# Mutations in a nanobody modelled against a bacterial DUF3223 domain-containing protein

Target, DUF3223 domain-containing protein: MPAKPVEIGSLSFARKGDANDFFRDMLYKYELGDKVTSKDAEILTHLMHMHPEATEKIGPGIESFSVRTADYGTRCFWVNRVDGTTEKFSFRACY

Starting nanobody (the binder, numbered sequentially along its chain): QVQLVESGGGLVQVGGSLRLSCVVSGSISSLYTLGWYRQAPGKRREMVADININGRTKYAGSVKGRFTISRDNAKKTSYLQMNNVKPEDTGVYYCRLLVRLAYWGQGTQVTVSS

Folding the sequences together gives this model.
Amino acid sequence: MPAKPVEIGSLSFARKGDANDFFRDMLYKYELGDKVTSKDAEILTHLMHMHPEATEKIGPGIESFSVRTADYGTRCFWVNRVDGTTEKFSFRACY
Amino acid sequence: QVQLVESGGGLVQVGGSLRLSCVVSGSISSLYTLGWYRQAPGKRREMVADININGRTKYAGSVKGRFTISRDNAKKTSYLQMNNVKPEDTGVYYCRLLVRLAYWGQGTQVTVSS
Repeated sequence: MPAKPVEIGSLSFARKGDANDFFRDMLYKYELGDKVTSKDAEILTHLMHMHPEATEKIGPGIESFSVRTADYGTRCFWVNRVDGTTEKFSFRACY
Repeated sequence: QVQLVESGGGLVQVGGSLRLSCVVSGSISSLYTLGWYRQAPGKRREMVADININGRTKYAGSVKGRFTISRDNAKKTSYLQMNNVKPEDTGVYYCRLLVRLAYWGQGTQVTVSS
């Protein structure tokens, strides 16, 4: 099966595996509990809108993103909402 | 300022069709998720359809198979094609743009008559 390219704003990846590497690398450049930079937040906002459950995940609005643990201690991006609530999301689910 | 302007509402007979349009204007960098919501008198505003940046769609169960959401990014426009309308489709239809926060139109009335 031919690889399907992944487009995320100005970012272009020939295949899903390349996008996975990019976001894994982004995830691991932060310490747990860190808010991501504004540059990375811009990328993650675009990515979030590619998620099938984007509306539910965004809720009342996006304030910021953090890197935190998820199920079984894995690293994950988390959206911090404008009302103080938080929700995790998988970058793999967005493409 | 971001503005959403709905058009195409009005009176439609049961079983008929109607197409709503929503034009987005103002200083916005991207049209991420576009949607249509509706509100009947005395009820909560409910989701009708969403279309994400990739063109993936989601529909309320009550309209699935009858309504189609689409988008034309060049025209900054969202469309709701309403087919085989029913009396329960009567209400005010609101366009929504979701970026970090939601932006709403002022609404357009759809009235389904028998």

All structures and binding outcomes described here are computer predictions, not measurements.

## Arg56 to Tyr

Binder Arg56, in CDR2, only grazes target Pro52. With Tyr in its place, predicted binding is improved, and this candidate replaces the starting design as the incumbent, the best design so far. Tyr56 rests against the proline, and binder Asn52 gains hydrogen bonds to the backbone of target His49 and His51. A flat aromatic ring probably suits the proline surface better than a flexible, charged chain does.

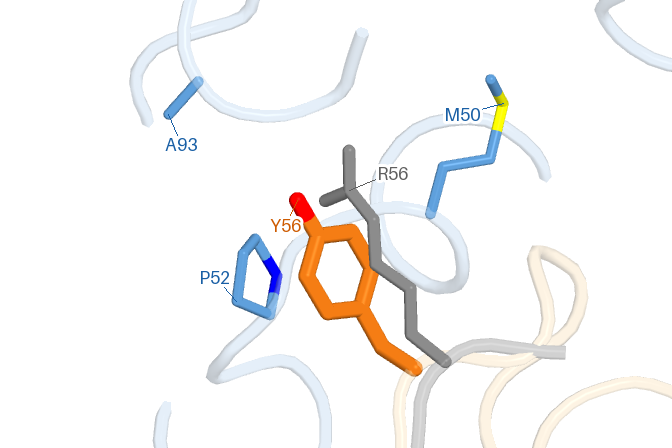
Arg56 to Tyr near target Met50, Pro52 and Ala93, with the old side chain gray, the new one orange and target residues blue. Dashes in these pictures mark polar contacts in a single prediction; the description keeps to bonds found in a majority of the models.

## Ile53 to Ala

Binder Ile53, also in CDR2, lies against target His46, His49 and Met50. Shortening it to Ala gives a predicted gain, and the mutation is kept. Ala53 still touches target His49 and forms a backbone-to-backbone hydrogen bond with it. Binder Leu31 now meets target His46 and Met50, and the binder Thr33 backbone bonds to His49, although binder Tyr32 loses its packing and Asn52 its bond to His49. The smaller side chain may let the loops settle closer to this target helix.

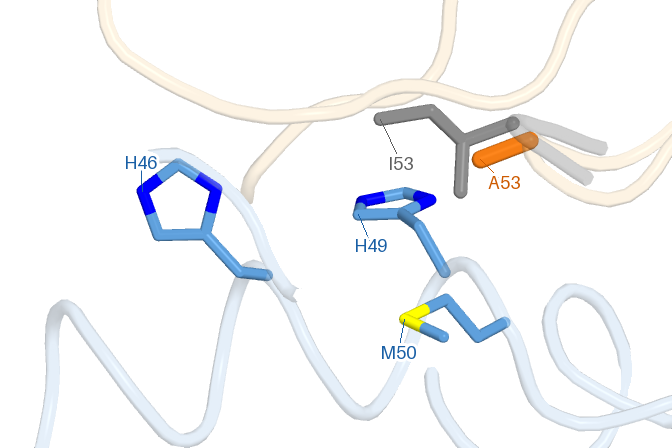
Ile53 to Ala beside target His46, His49 and Met50.

## Tyr32 to Asn

In the incumbent, CDR1 residue Tyr32 makes only marginal contact with target His49. The Asn candidate is a poorer predicted binder and is set aside. Asn32 is equally peripheral, but binder Leu98 loses contact with target Thr55, and binder Arg100 loses a hydrogen bond to target Thr45. The effect may therefore be indirect, through the placement of CDR3.

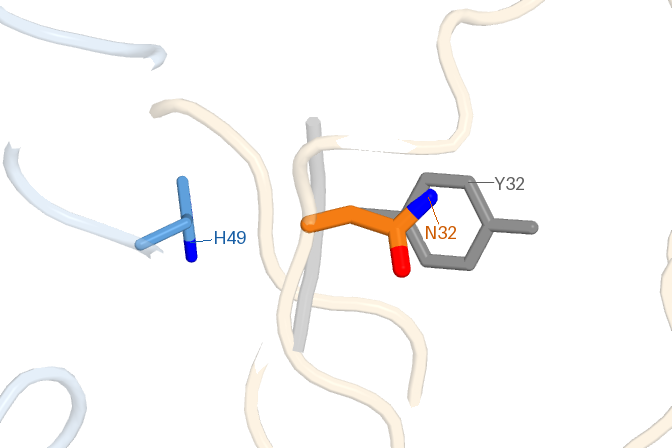
Tyr32 to Asn beside target His49.

## Thr33 to Asp, Ala53 to Val and Val99 to Phe

Binder Thr33 (CDR1), Ala53 (CDR2) and Val99 (CDR3) all hydrogen-bond to target His49 through their backbones, and Thr33 also uses its side chain. When they become Asp, Val and Phe, respectively, predicted binding is greatly reduced, and the incumbent stays. No reliable bound arrangement emerges. Added charge and bulk around His49 are plausible causes, but no single mutation can be blamed.

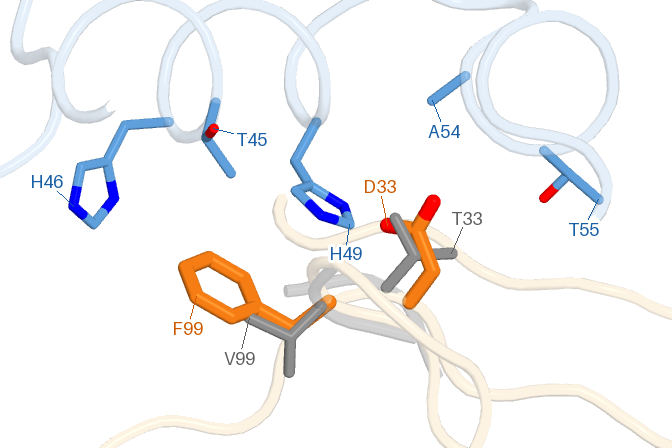
Val99 to Phe and Thr33 to Asp, with target Thr45, His46, His49, Ala54 and Thr55.

## Val99 to Ile

Binder Val99 engages target His49 through a backbone hydrogen bond. Ile leaves predicted binding essentially unchanged and is not adopted. The bond persists, and the extra carbon finds no new partner. In CDR1, Tyr32 regains contact with target His46 and His49 while Leu31 loses His46 and Met50, an exchange that appears roughly neutral.

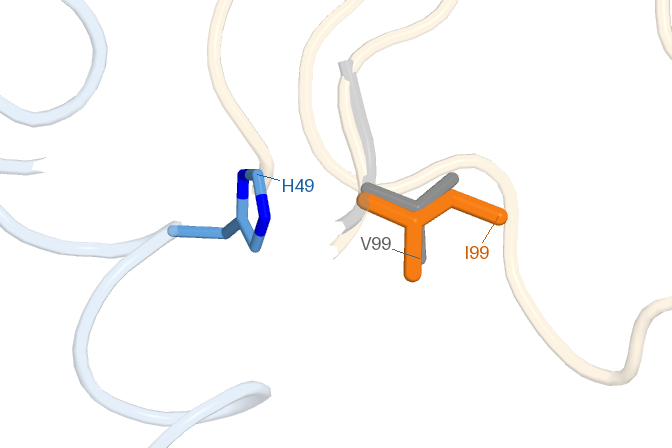
Val99 to Ile beside target His49.

## Ser30 to Tyr, Leu31 to Ala and Leu98 to Trp

In CDR1, Ser30 brushes target Thr45, His46 and His49, while Leu31 contacts His46 and Met50 and bonds to His46 through its backbone. CDR3 residue Leu98 sits against target His49, Thr55 and Ile58. The candidate carrying Tyr30, Ala31 and Trp98 shows a large predicted loss and is discarded.

Binder Tyr30 reaches target Glu42 and His46, and Trp98 extends across target Gly59, Pro60 and Gly61. However, Ala31 gives up target Met50, and Trp98 gives up Thr55. The new contacts may come at the cost of a snug fit, though the three effects cannot be separated.

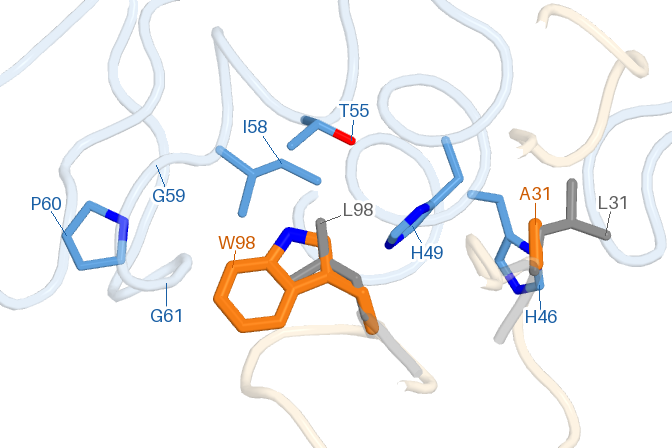
Leu98 to Trp and Leu31 to Ala, with target His46, His49, Thr55 and Ile58 to Gly61.

## Leu31 to Tyr, Tyr32 to Asn and Val99 to Tyr

Binder Leu31 contacts target His46 and Met50, Tyr32 skims His49, and Val99 offers His49 a backbone hydrogen bond. With Tyr31, Asn32 and Tyr99 together, the modelled interface improves, and all three are carried forward.

Binder Tyr31 keeps target His46 and Met50, extends over Glu7, Ile8 and Gly9, and hydrogen-bonds to the Glu7 backbone. Tyr99 retains the backbone bond, lies against target Thr45 and His46, and hydrogen-bonds to Glu42 and His46. Binder Ser29 gains a bond to target His46, and binder Asn52 now leans on His49. Asn32 remains peripheral and was unfavorable alone, so the tyrosines are the likelier source of the gain, although this candidate isolates neither.

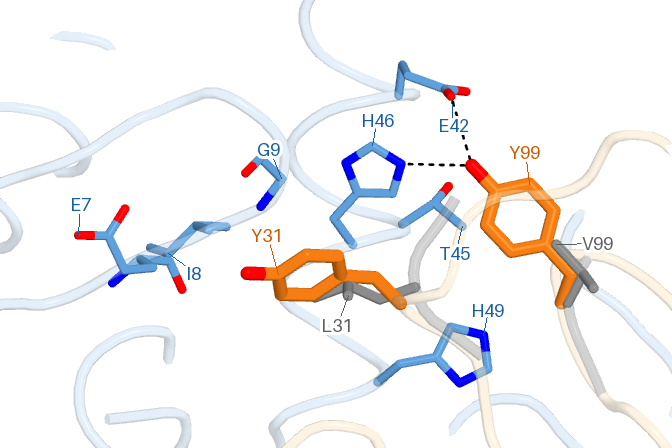
Leu31 to Tyr and Val99 to Tyr, with target Glu7, Ile8, Gly9, Glu42, Thr45, His46 and His49.

## Ser29 to Ala, Tyr99 to His and Arg100 to Leu

Binder Ser29 hydrogen-bonds to target His46, and Tyr99 to both Glu42 and His46. Binder Arg100 rests on target Ile62, pairs with its backbone and bonds to the Glu63 backbone. Changing them to Ala, His and Leu, respectively, makes a much poorer predicted binder, which is not kept.

Binder Ala29 has no lasting contact, His99 loses target Glu42 and His46, and Leu100 holds Ile62 but not Glu63. Binder Tyr31 also slips off target Glu7 and Ile8. The combined loss of hydrogen bonds probably outweighs a new contact between binder Leu101 and target Val82.

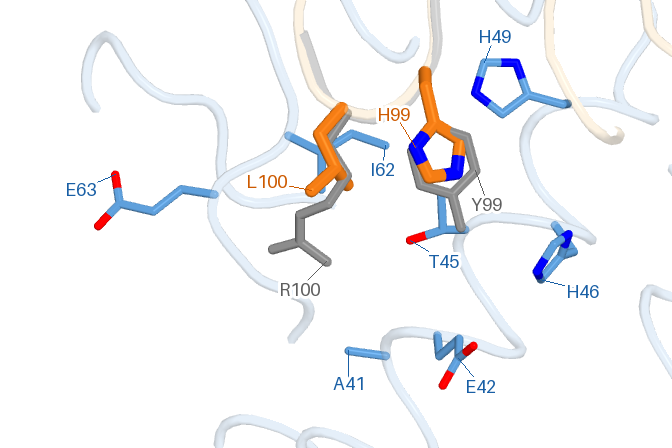
Tyr99 to His and Arg100 to Leu, with target Glu42, Thr45, His46, His49, Ile62 and Glu63.

## Asn52 to Gln, Asn54 to Trp and Lys58 to Arg

These binder residues all belong to CDR2. Asn52 hydrogen-bonds to the target backbone at His49 and His51, Asn54 does so at Met50 and Cys94, and Lys58 forms a salt bridge with target Glu56. With Gln52, Trp54 and Arg58, the modelled interface deteriorates sharply, so the incumbent is retained. The candidate cannot be placed on the target with any certainty. Each replacement is larger, which may crowd a closely fitted loop, but the responsible mutation is unknown.

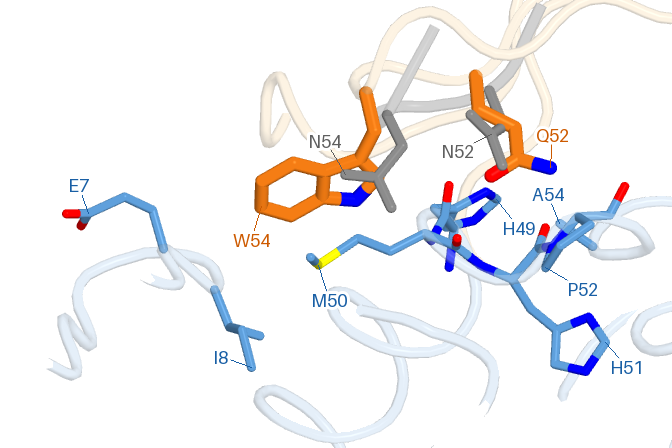
Asn52 to Gln and Asn54 to Trp, laid onto the incumbent's pose near target His49, Met50, His51 and Pro52.

## Arg100 to His

Binder Arg100 contacts target Ile62 and hydrogen-bonds to the backbone of Ile62 and Glu63. Predicted binding is about the same with His, and Arg stays. His100 preserves the Ile62 contacts and trades Glu63 for packing and a hydrogen bond at target Thr45, while binder Leu101 gains contact with target Val82. The long, charged side chain thus seems replaceable when other contacts compensate.

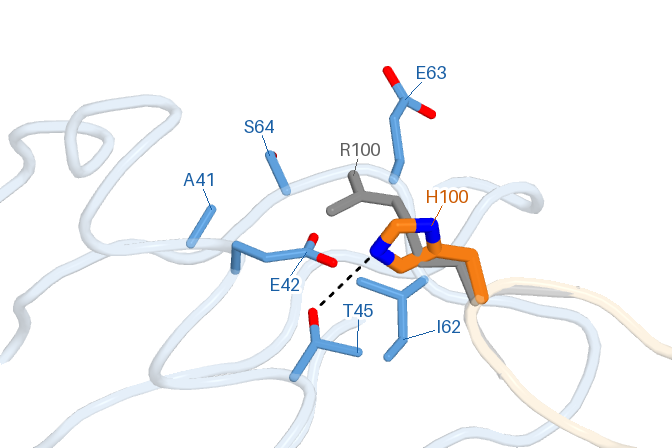
Arg100 to His among target Ala41, Glu42, Thr45, Ile62, Glu63 and Ser64.

## Tyr99 to Ser

The side chain of binder Tyr99 covers target Thr45 and His46 and bonds to Glu42 and His46. Replacing it with Ser causes a large predicted loss, and Tyr is kept. Ser99 retains only the backbone bond to target His49. Binder Asn52 and Leu98 also lose interactions with His49, and Tyr31 packs less against target Glu7. A hydroxyl on so short a side chain apparently cannot stand in for one carried out to the helix on a ring.

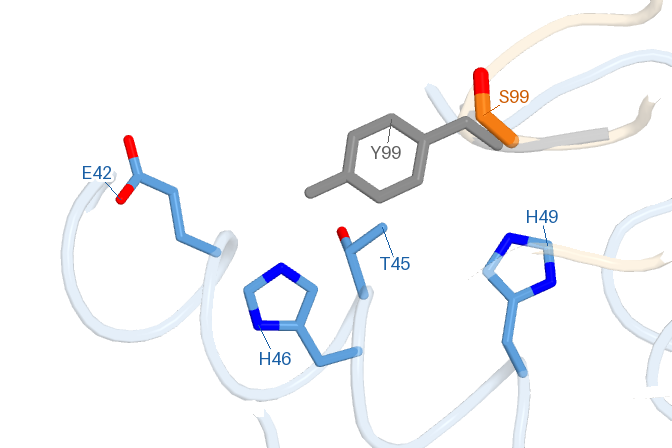
Tyr99 to Ser beside target Glu42, Thr45, His46 and His49.

## Asn54 to Thr

Binder Asn54 touches target Met50 and hydrogen-bonds to the backbone of Met50 and Cys94. The Thr candidate shows no clear change in predicted binding and is not taken forward. Thr54 keeps the packing against Met50 without either bond. Those bonds seem to add little, perhaps because water can satisfy the same groups.

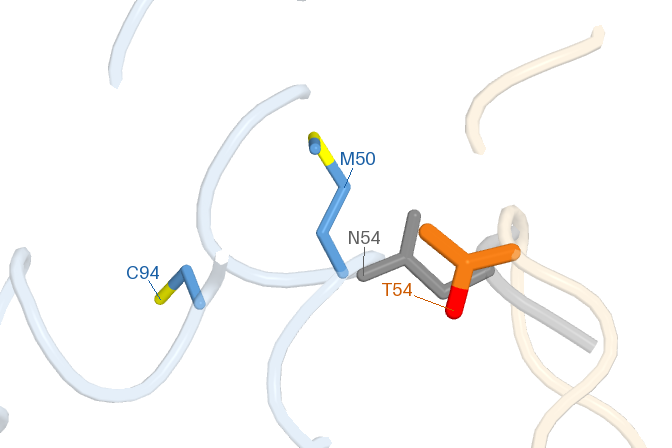
Asn54 to Thr beside target Met50 and Cys94.

## Asp50 to Gly

Binder Asp50, in CDR2, hydrogen-bonds to target Thr55. On mutation to Gly, predicted binding is strongly reduced, and the incumbent stands. Gly50 makes no stable contact, and binder Asn52 no longer rests on target His49. The carboxylate probably anchors this part of the interface, although the flexibility of glycine could also unsettle CDR2.

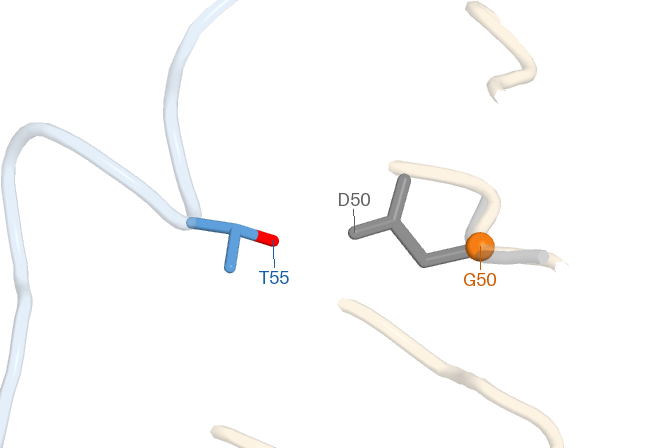
Asp50 to Gly beside target Thr55.

## Tyr99 to Val

This mutation restores the starting residue in place of binder Tyr99, which contacts target Glu42, Thr45, His46 and His49. The result is a poorer predicted binder, and Tyr again remains. Val99 keeps only the backbone bond to His49, and binder Ser29 loses its bond to target His46. This isolates a contribution from Tyr99 in the incumbent. The loss is smaller than with Ser, possibly because the branched valine better supports the loop.

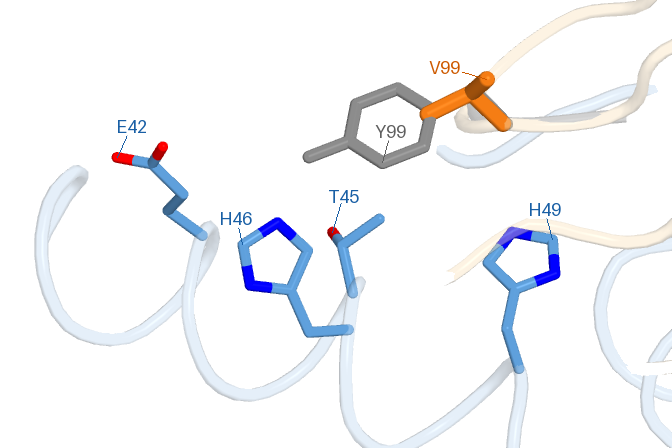
Tyr99 to Val beside target Glu42, Thr45, His46 and His49.

## Tyr31 to Ser, Asn32 to Gln and Leu101 to Gln

Binder Tyr31 spans target Glu7 to Gly9, His46 and Met50. Binder Asn32 lightly touches target His49, and Leu101 lightly touches Pro60, Gly61 and Val82. With Ser31, Gln32 and Gln101, the modelled interface deteriorates markedly, and none is kept. Ser31 contacts only target His46, Gln32 stays marginal, and Gln101 has no persistent partner. The lost coverage at position 31 is the most visible change, but the other mutations may contribute.

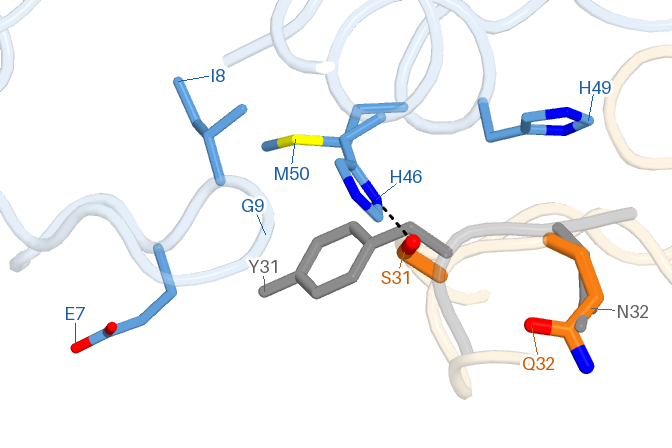
Tyr31 to Ser and Asn32 to Gln, with target Glu7, Ile8, Gly9, His46, His49 and Met50.

## Thr33 to Tyr

Binder Thr33 hydrogen-bonds to target His49 through both backbone and side chain. Tyr brings a large predicted loss and is not retained. As with the earlier candidate containing Asp33, no dependable complex is obtained. The site probably needs a compact hydrogen-bonding residue and lacks room for a ring.

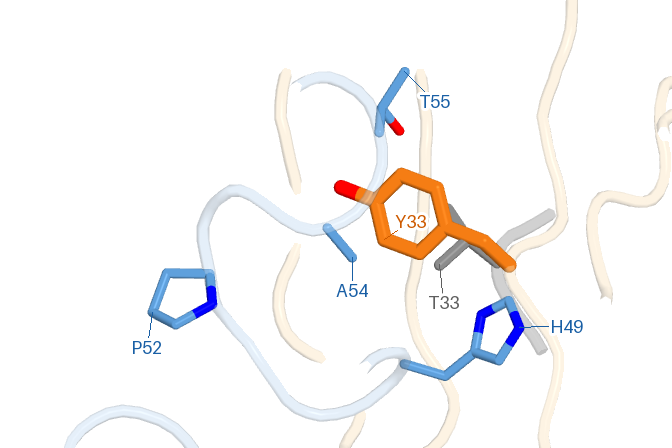
Thr33 to Tyr near target His49, Pro52, Ala54 and Thr55.

## Tyr31 to Met

Binder Tyr31 bonds to the target Glu7 backbone and lies across Glu7, Ile8, Gly9, His46 and Met50. With Met, predicted binding is effectively unchanged, so Tyr stays. Met31 loses Glu7 but keeps the rest of the patch. Reach and nonpolar packing appear to matter more here than the ring or its hydrogen bond.

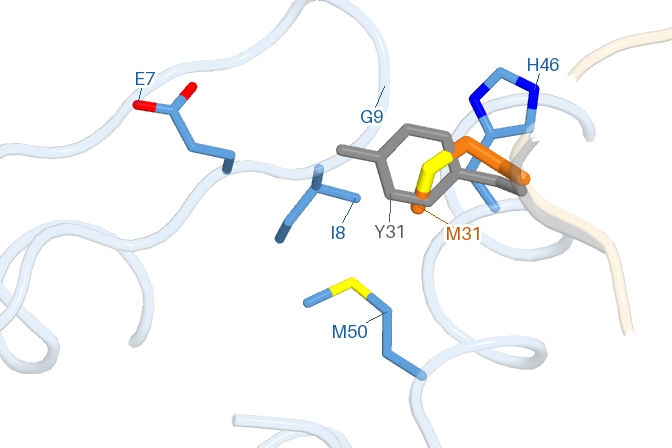
Tyr31 to Met among target Glu7, Ile8, Gly9, His46 and Met50.

## Tyr31 to Gly

Gly removes the side chain with which binder Tyr31 links target Glu7 to Gly9 with His46 and Met50. Predicted binding is reduced, and the incumbent is retained. Gly31 only grazes target His46 and His49, and added packing of binder Tyr99 against target Glu42 does not make up the difference. Together with the Met result, this suggests that the patch needs filling.

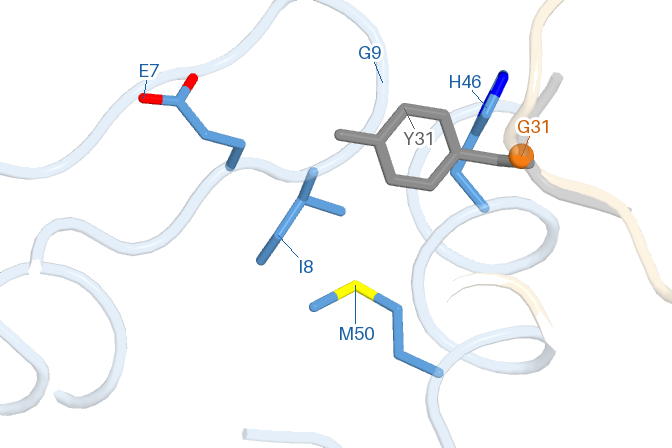
Tyr31 to Gly among target Glu7, Ile8, Gly9, His46 and Met50.

## Final design and target preferences

The best design carries Leu31 to Tyr, Tyr32 to Asn, Ile53 to Ala, Arg56 to Tyr and Val99 to Tyr. It is a much better predicted binder than the starting nanobody, and its interface is modelled with confidence.

Final sequence: QVQLVESGGGLVQVGGSLRLSCVVSGSISSYNTLGWYRQAPGKRREMVADINANGYTKYAGSVKGRFTISRDNAKKTSYLQMNNVKPEDTGVYYCRLLYRLAYWGQGTQVTVSS

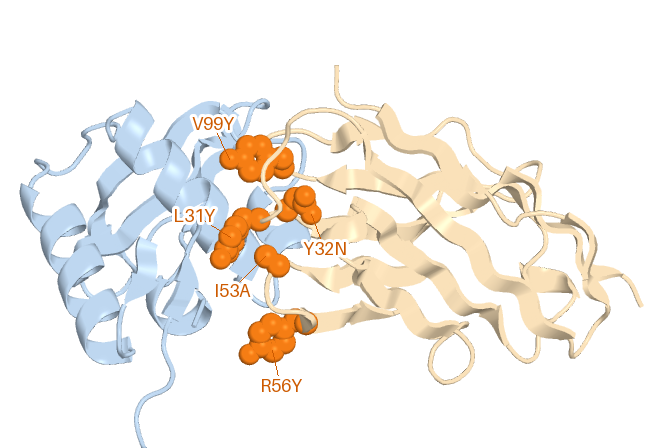
The final complex, with the target pale blue, the binder pale orange and side chains that differ from the start as orange spheres.

The predictions favor a close fit around target His49, which all three CDRs engage, largely through backbone hydrogen bonds. Compact binder residues suit this center: Thr33, Ala53 and Asn52. Beside it, binder Asp50 and Arg96 hydrogen-bond to target Thr55, Leu98 meets Ile58, and Lys58 pairs with Glu56, although of these only Asp50 is tested alone.

Larger side chains are favored farther out. Binder position 99 prefers Tyr, reaching target Glu42, Thr45 and His46. Position 31 takes Tyr or Met to cover target Ile8, Gly9, His46 and Met50, and position 56 prefers Tyr to Arg against target Pro52. Position 54 accepts Asn or Thr, and position 100 accepts Arg or His while its backbone pairs with target Ile62. Asn32 has no demonstrated benefit of its own.

The predictions disfavor bulk at binder positions 33 and 53, enlarging several CDR2 residues at once, removing the Asp50 side chain, and trimming positions 31 or 99 to small residues.